# Fitting a minibinder to hypoxanthine phosphoribosyltransferase

A phenylalanine sits amid the charged side chains of this site, on a strand beside a helix rich in arginine and glutamate. It belongs to hypoxanthine phosphoribosyltransferase, a purine salvage enzyme, here from Verrucomicrobiota.

The target: MLNDIERTLLHEQTILRRLDELGEQITRDYDGRDLTVIAVLNGSILFVADLMRRIQLPLRLDCISVSSYHGGTESTGTVTFDQTSLPDVSGRHVLILDDILDTGRTLHAIRLRLREEASALSVRICVLLRKAKVRSEDLDADYVGFDIGDEFVVGYGLDYREQYRNLPFIGVLKPGALTADAVCP

The starting 70-residue minibinder: GEESPLERARRIRAEWLSGRLRYAEIMAADFDLEELIEEGLKPSPNATPEQRRSIAFNNFISSPELLAEQ

Backbone model:
Amino acid sequence: MLNDIERTLLHEQTILRRLDELGEQITRDYDGRDLTVIAVLNGSILFVADLMRRIQLPLRLDCISVSSYHGGTESTGTVTFDQTSLPDVSGRHVLILDDILDTGRTLHAIRLRLREEASALSVRICVLLRKAKVRSEDLDADYVGFDIGDEFVVGYGLDYREQYRNLPFIGVLKPGALTADAVCP
Amino acid sequence: GEESPLERARRIRAEWLSGRLRYAEIMAADFDLEELIEEGLKPSPNATPEQRRSIAFNNFISSPELLAEQ
């Protein structure tokens, strides 16, 4: 597993220090509000576990699991939710936590449904990683851990074929560990 | 001045990790991130100038030269 890592991009200490800062900011921004954190699983599991314990407010936690399957290799703009009902966030302030902002398709779909179907008072987005690329949606995050380049990253909850999630850091995967069609998101 | 890019990076990382600096202060600071990029970082061709600064710092603070000196 470690032999597949070209280099460490973000060490655990680096990640956690940034989460201290984000947690402080979120605590200030939501003081006096009913905060509900929505984790986008499975990739955000470590991120949410570490960040939410740094948010010094009463909060509710729920999760959403989605897939972009459409019968091919490329998304058609349809996001399939793996659950039968949305979290109950009516009248609440929602903060979505996700591991990486790439095209924005998943986050756009989640935000749209939370606003339209679940009647949230507000919906903001916090991502651990933001890719430096042109997005297919006009969507950006309200809180960003780190901007990253075009590297294919794994660890700290991020996987490749269900491997590497349990690495305590974010690393760049060696080209030899990738398939030819998985070099970019 | 006389401080090498690597020495500067080590100092900035130590100050950030200790809580003496904040990420936003580093992104706004008037120091030469382009020297950090020369330490073997992989800049994205699609990155905005702001994103390049953030990426350069993130890559630099975790670079092997800072952490795994042979």

That phenylalanine is the target's Phe146. Each round mutates the binder and compares the result with the current lead, the best design so far. All structures and binding effects here are model predictions, and none is an experimental finding.

## Round 1

Would p.Arg22Lys make the binder hold on more firmly? No, the predicted grip is about the same. Either side chain reaches from this binder loop to form a salt bridge with the target's Glu24. Lysine also brings its positive charge near the target's Arg17, at no evident net cost. The starting design stays.

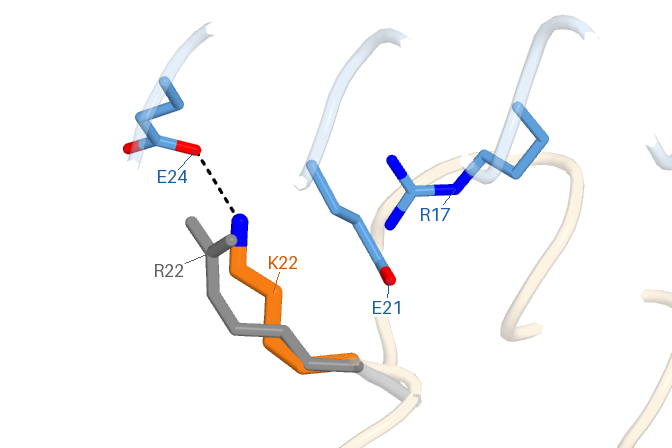
p.Arg22Lys near target Arg17, Glu21 and Glu24, with the old side chain gray, the new one orange and target residues blue. Each close-up shows one of several predicted models, with close polar atoms joined by dashes; the discussion ignores those that don't recur across predictions.

## Round 2

How do p.Trp16Asp and p.Leu67Tyr affect binding? They impair it in the model, which cannot place the variant reliably. In the lead's first helix, Trp16 nestles against the target's Thr14, Arg17, Arg18 and Phe146 and hydrogen-bonds to Glu21, while Leu67 rests on target His11. Aspartate probably cannot replace so much surface, though the tyrosine may share the blame.

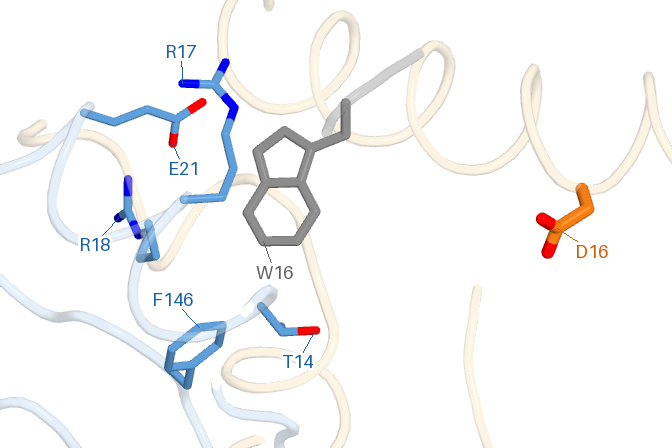
p.Trp16Asp overlaid on the earlier pose, with target Thr14, Arg17, Arg18, Glu21 and Phe146.

## Round 3

Is binding better after p.Trp16His, p.Asn46Tyr, p.Asn59Phe and p.Ser62Tyr? No, it is predicted to be worse, with no dependable binding arrangement. The binder's ring at 16 shrinks, while bulky aromatics replace two lightly engaged asparagines and Ser62, which hydrogen-bonds to the backbone of target Leu9. Lost packing and crowding are both plausible causes.

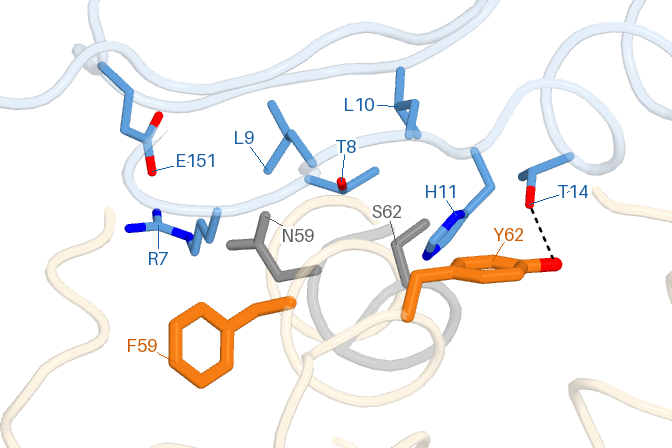
p.Ser62Tyr and p.Asn59Phe with target Arg7 through His11, Thr14 and Glu151.

## Round 4

Is it true that p.Tyr23Gln and p.Gln51Arg weaken the binder? True, says the prediction, and the docking becomes uncertain. Tyr23 in the binder's second helix lies against target Arg18, and Gln51 in the third lies against Ala132 and Asp147. Arginine might seem a good partner for that aspartate, but any benefit fails to show when the ring goes too.

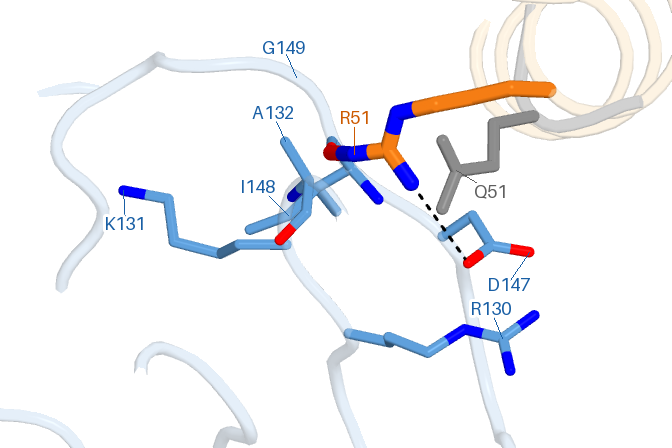
p.Gln51Arg with target Arg130 through Ala132 and Asp147 through Gly149.

## Round 5

Which way does binding move with p.Tyr23Phe and p.Ser44Asp? The prediction stays roughly flat, so the lead stands. Phe23 keeps the packing against target Arg18 and the backbone hydrogen bond to Glu21, suggesting that the hydroxyl is dispensable. In the binder's loop, Asp44 gives up serine's hydrogen bond to the target's Ala132 backbone and only grazes the surface.

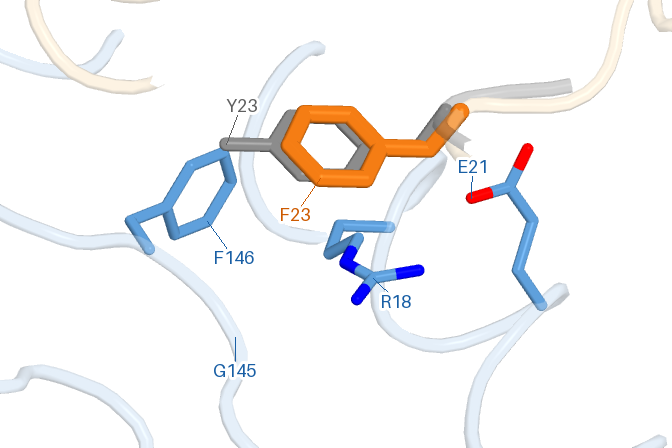
p.Tyr23Phe with target Arg18, Glu21, Gly145 and Phe146.

## Round 6

Does p.Gly19Glu enhance affinity, reduce it or leave it alone? It reduces predicted affinity, and the model cannot settle on a placement. Gly19 only brushes the target's Arg17, so lost contacts explain little. Glycine allows backbone angles that other residues resist, and the loop after the binder's first helix may need that freedom.

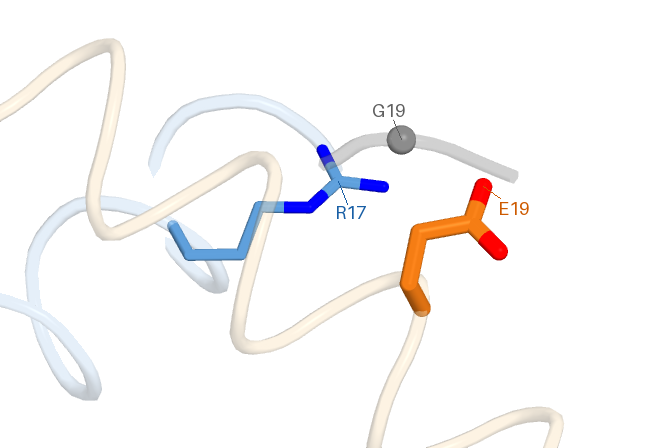
p.Gly19Glu overlaid on the earlier pose, with target Arg17.

## Round 7

Would the binder grip more firmly with p.Ser44Pro? Yes, far more firmly in the model, and this becomes the current lead. The loop trades serine's contact with target Ala132, hydrogen bond included, for proline's packing against Gly149. The binder's Leu41 also comes to rest on target Arg7. Proline restricts the backbone, so it may hold the loop in a shape that suits this surface.

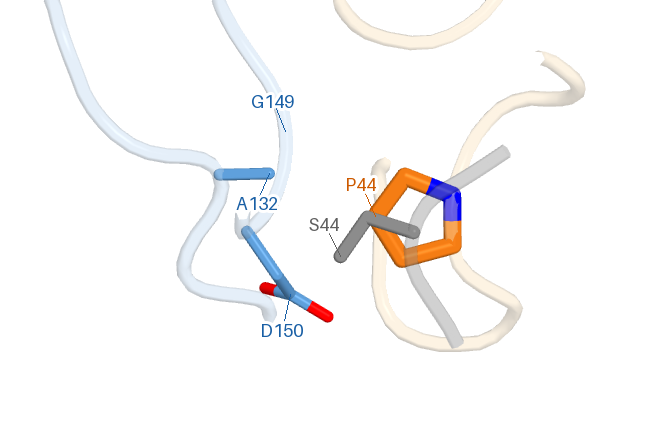
p.Ser44Pro with target Ala132, Gly149 and Asp150.

## Round 8

What do p.Tyr23Leu, p.Ala47Trp, p.Gln51Ile and p.Asn58Arg do to binding? They severely impair it in the prediction, leaving no trustworthy pose. The lead's Tyr23 covers target Arg18 and Phe146, Ala47 and Gln51 lie by Ala132, and Asn58 fits against Leu10 and Phe146 while hydrogen-bonding to the Asp147 backbone. A long, charged arginine may suit that snug spot poorly, but no single mutation can be blamed.

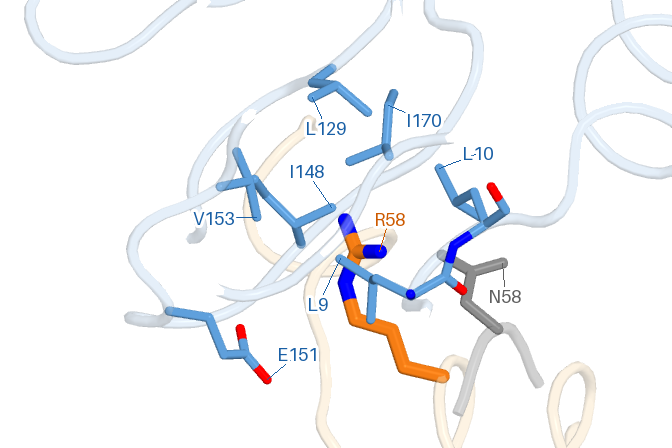
p.Asn58Arg overlaid on the earlier pose, with target Leu9, Leu10, Leu129, Ile148, Glu151, Val153 and Ile170.

## Round 9

Do p.Arg22Met and p.Asn46Ser make binding better? No, it is predicted to be essentially unchanged, and neither is kept. Met22 loses the salt bridge to target Glu24 and leans on Glu21, while Ser46 gains a hydrogen bond to the target's Ala132 backbone. Either the salt bridge matters little or the new contacts offset its loss.

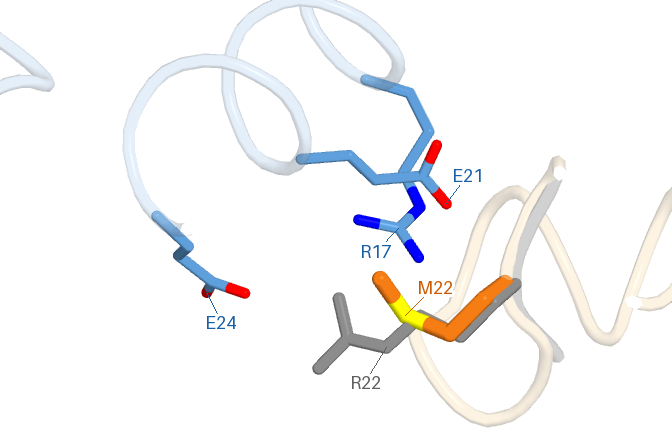
p.Arg22Met with target Arg17, Glu21 and Glu24.

## Round 10

Is it true that p.Trp16Tyr and p.Leu41Gln make a weaker binder? False: it is predicted to be stronger, and both enter the current lead. Tyr16 loses tryptophan's contacts with target Glu21 and Phe146, but still lies against Thr14 and Arg17 and hydrogen-bonds to the backbone of Thr14 and Arg18.

Gln41 leaves target Arg7 for Leu9, Gly149 and Glu151, making hydrogen bonds to the Gly149 backbone and Glu151 that leucine's side chain cannot. The binder's Phe57 also meets target Phe146, and Pro44 shifts toward Ala132. Either mutation could supply the gain.

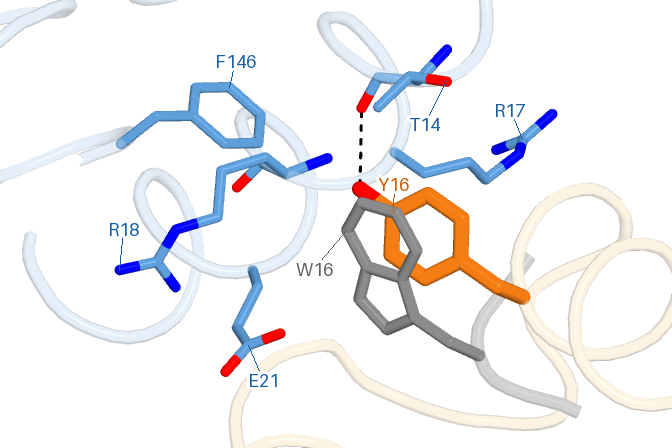
p.Trp16Tyr with target Thr14, Arg17, Arg18, Glu21 and Phe146.

## Round 11

Where does binding go with p.Ser18Thr and p.Arg22His? Downward, by prediction. Thr18 loses serine's light touch on target Arg17, and His22 swaps the Glu24 salt bridge for hydrogen bonds to target Arg17 and Glu21. The methionine variant also lacks that bridge without suffering, so its loss is an incomplete explanation. Threonine's branching might disturb the end of the binder's helix.

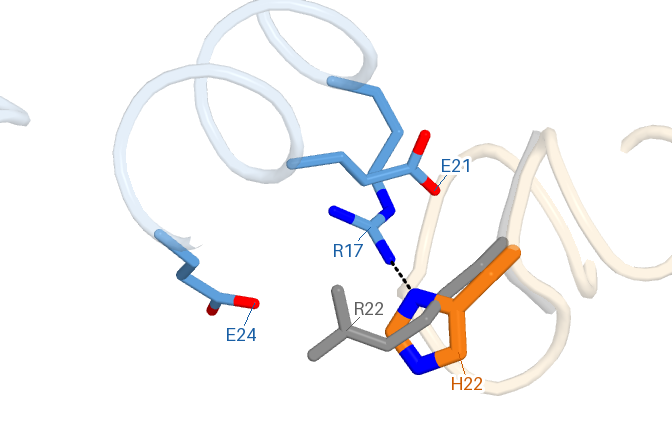
p.Arg22His with target Arg17, Glu21 and Glu24.

## Round 12

Are p.Glu15Ala and p.Ala24Ser together enhancing, reducing or neutral? They enhance predicted affinity and join the current lead. The binder's Ser24 keeps its backbone hydrogen bond to target Glu21 and adds one through its hydroxyl. That is a plausible source of the gain, although position 15, which has no lasting target contact either way, could act indirectly.

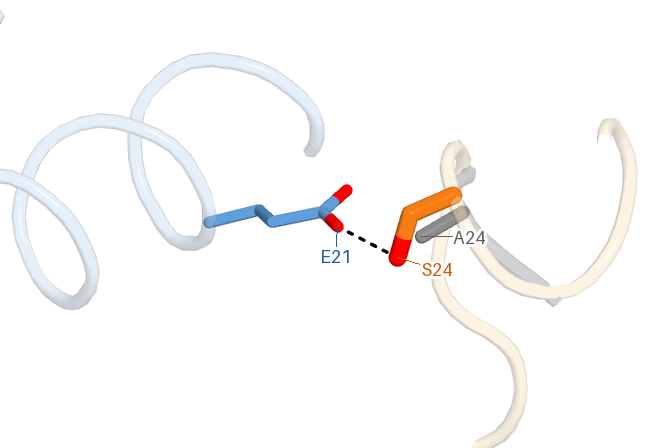
p.Ala24Ser with target Glu21.

## Round 13

Would p.Ser54Gln tighten the hold? No, the modelled hold loosens. Ser54, in the binder's third helix, hydrogen-bonds to the backbone of target Asp147. Glutamine still touches that residue but loses the bond, and the binder's Gln51 loses its Asp147 contact too. The longer side chain seems to overshoot a partner that serine reaches neatly.

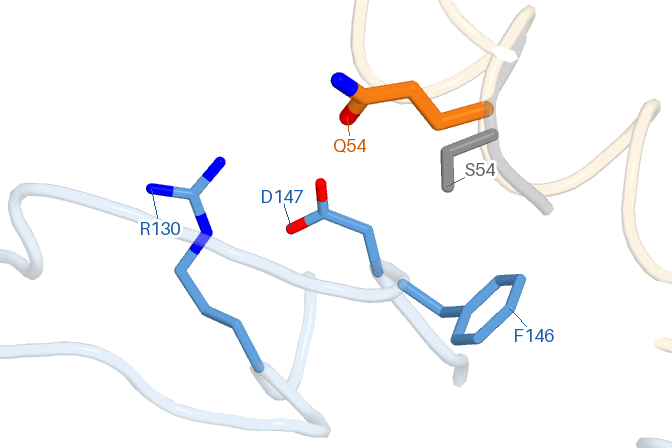
p.Ser54Gln with target Arg130, Phe146 and Asp147.

## Round 14

What becomes of binding with p.Ser62Ala? It barely shifts in the model, so the lead is retained. Alanine drops the hydrogen bond to the target's Leu9 backbone and merely skims Thr8, Leu9 and His11, while the binder's Gln41 regains contact with Leu9. This serine's bond appears expendable.

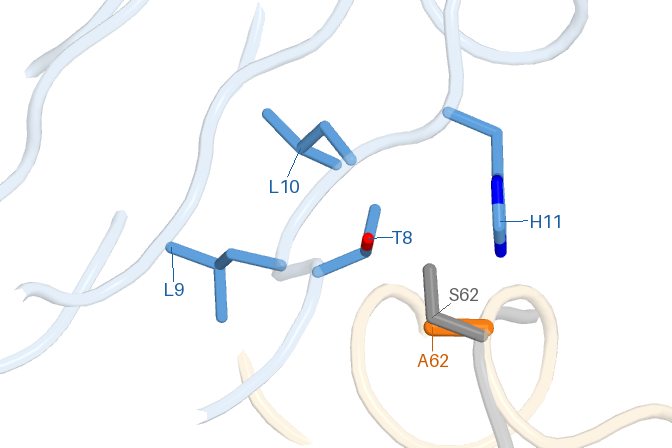
p.Ser62Ala with target Thr8 through His11.

## Round 15

Is binding better with p.Phe60Leu, p.Ser62Ala, p.Glu65Arg and p.Leu67Arg? Yes, it is predicted to be better, and all four pass into the current lead. Binder positions 60 and 65 make no lasting target contact, Arg67 touches target His11 less than leucine does, and Ala62 is neutral alone. Elsewhere, the binder's Gln41, Pro44 and Asn58 pick up packing against target Leu9, Asp150 and Phe146, respectively. The mutated residues' own contacts do not explain the gain, which may reflect a subtle repositioning.

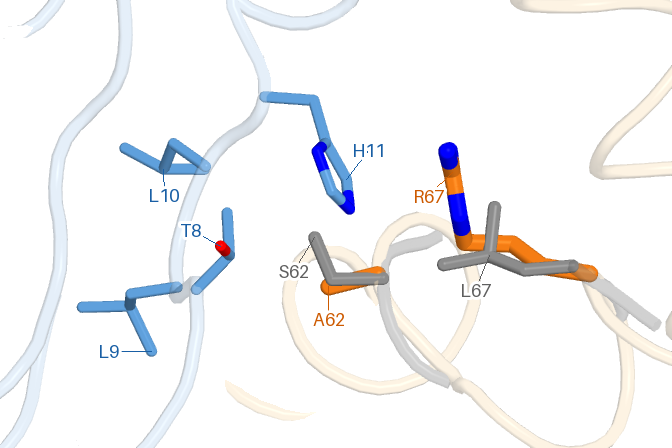
p.Ser62Ala and p.Leu67Arg with target Thr8 through His11.

## Round 16

Is it true that p.Ser24Tyr and p.Lys42Asn weaken binding? True, and by a large predicted margin. Tyr24 rests against target Glu21 but loses both the backbone and side-chain hydrogen bonds to it, while Asn42 gives up a faint contact with target Gly149. Alanine and serine at 24 both allow the backbone bond, so tyrosine's bulk is the likelier culprit.

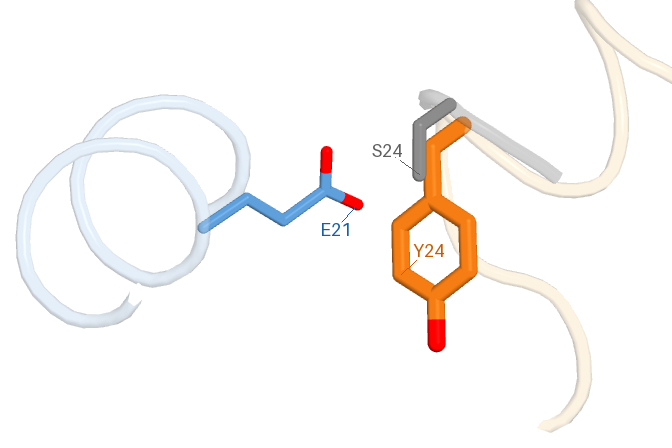
p.Ser24Tyr with target Glu21.

## Round 17

In which direction does p.Ala47Asp move binding? Down, according to the model. Both residues just graze target Ala132, but the binder's Gln41 loses its Leu9 contact and its hydrogen bond to the Gly149 backbone, and binder Leu17 loses a backbone bond to target Gln13. A charge in this loop may nudge the whole binder out of position.

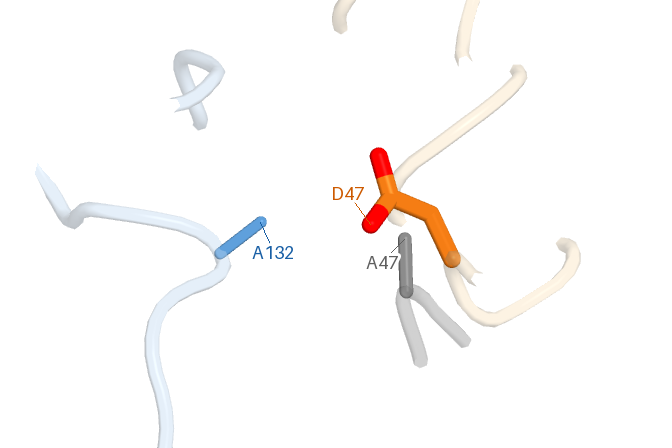
p.Ala47Asp with target Ala132.

## Round 18

How should we classify the variant with p.Tyr23Glu, p.Asn46Asp, p.Glu50Tyr and p.Asn58Asp? It sharply reduces predicted affinity, and its placement is unreliable. Acids replace the binder's ring against target Arg18 and Phe146, its amide against Val134, and its amide bonded to the Asp147 backbone. Position 50 has no regular contact to lose. Aspartate cannot donate a hydrogen bond as asparagine does, which may contribute.

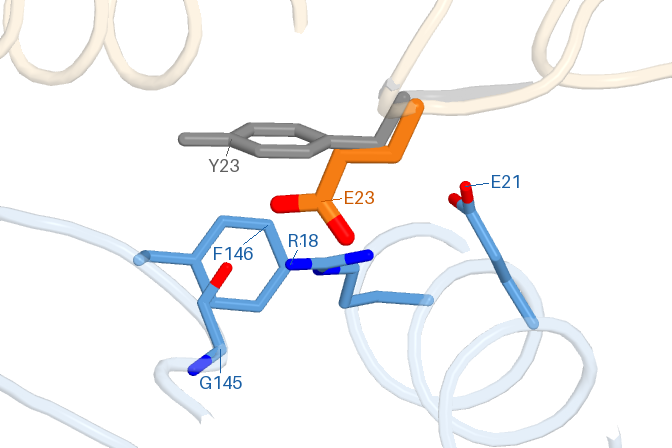
p.Tyr23Glu overlaid on the earlier pose, with target Arg18, Glu21, Gly145 and Phe146.

## What this target wants

The best design is the lead from round 15, which combines the mutations of rounds 7, 10, 12 and 15. It has a confidently modelled interface and is predicted to bind far better than the start.

Its sequence: GEESPLERARRIRAAYLSGRLRYSEIMAADFDLEELIEEGQKPPPNATPEQRRSIAFNNLIASPRLRAEQ

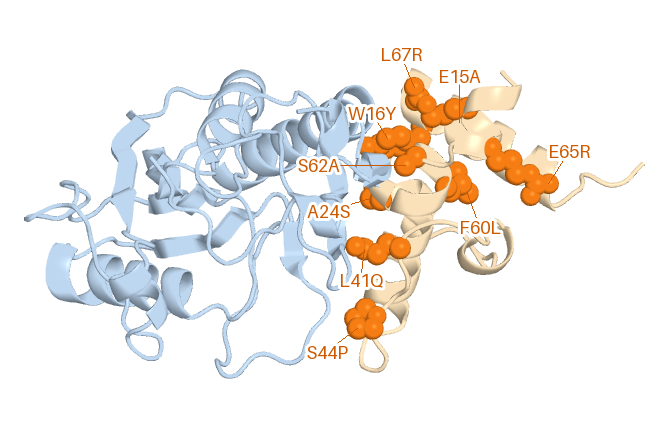
The final complex, with the target pale blue, the binder pale orange and side chains that differ from the start as orange spheres.

Along the target's helix, the predictions favor large aromatics at binder positions 16 and 23, lying against Thr14, Arg17, Arg18 and nearby Phe146. Tyrosine serves at both. Position 24 suits a small residue, preferably serine, that can hydrogen-bond to Glu21, while position 22 tolerates arginine, lysine or methionine.

Along the target's stretch from Phe146 to Glu151, they favor compact hydrogen-bonding side chains, Ser54 and Asn58, facing the Asp147 backbone, with Gln51, Ile55 and Phe57 packing alongside. The binder's loop does best with proline at 44, the clearest gain from a single mutation, and with Gln41 reaching Gly149 and Glu151.

The predictions argue against glutamate at binder position 19, aspartate at 47 and glutamine at 54. Less certainly, since these come in combinations, they also disfavor bulk at 24, charge at 58, and small or nonaromatic replacements at 16 and 23. Despite this site's many charges, the favored designs rely mostly on close packing and well-placed hydrogen bonds.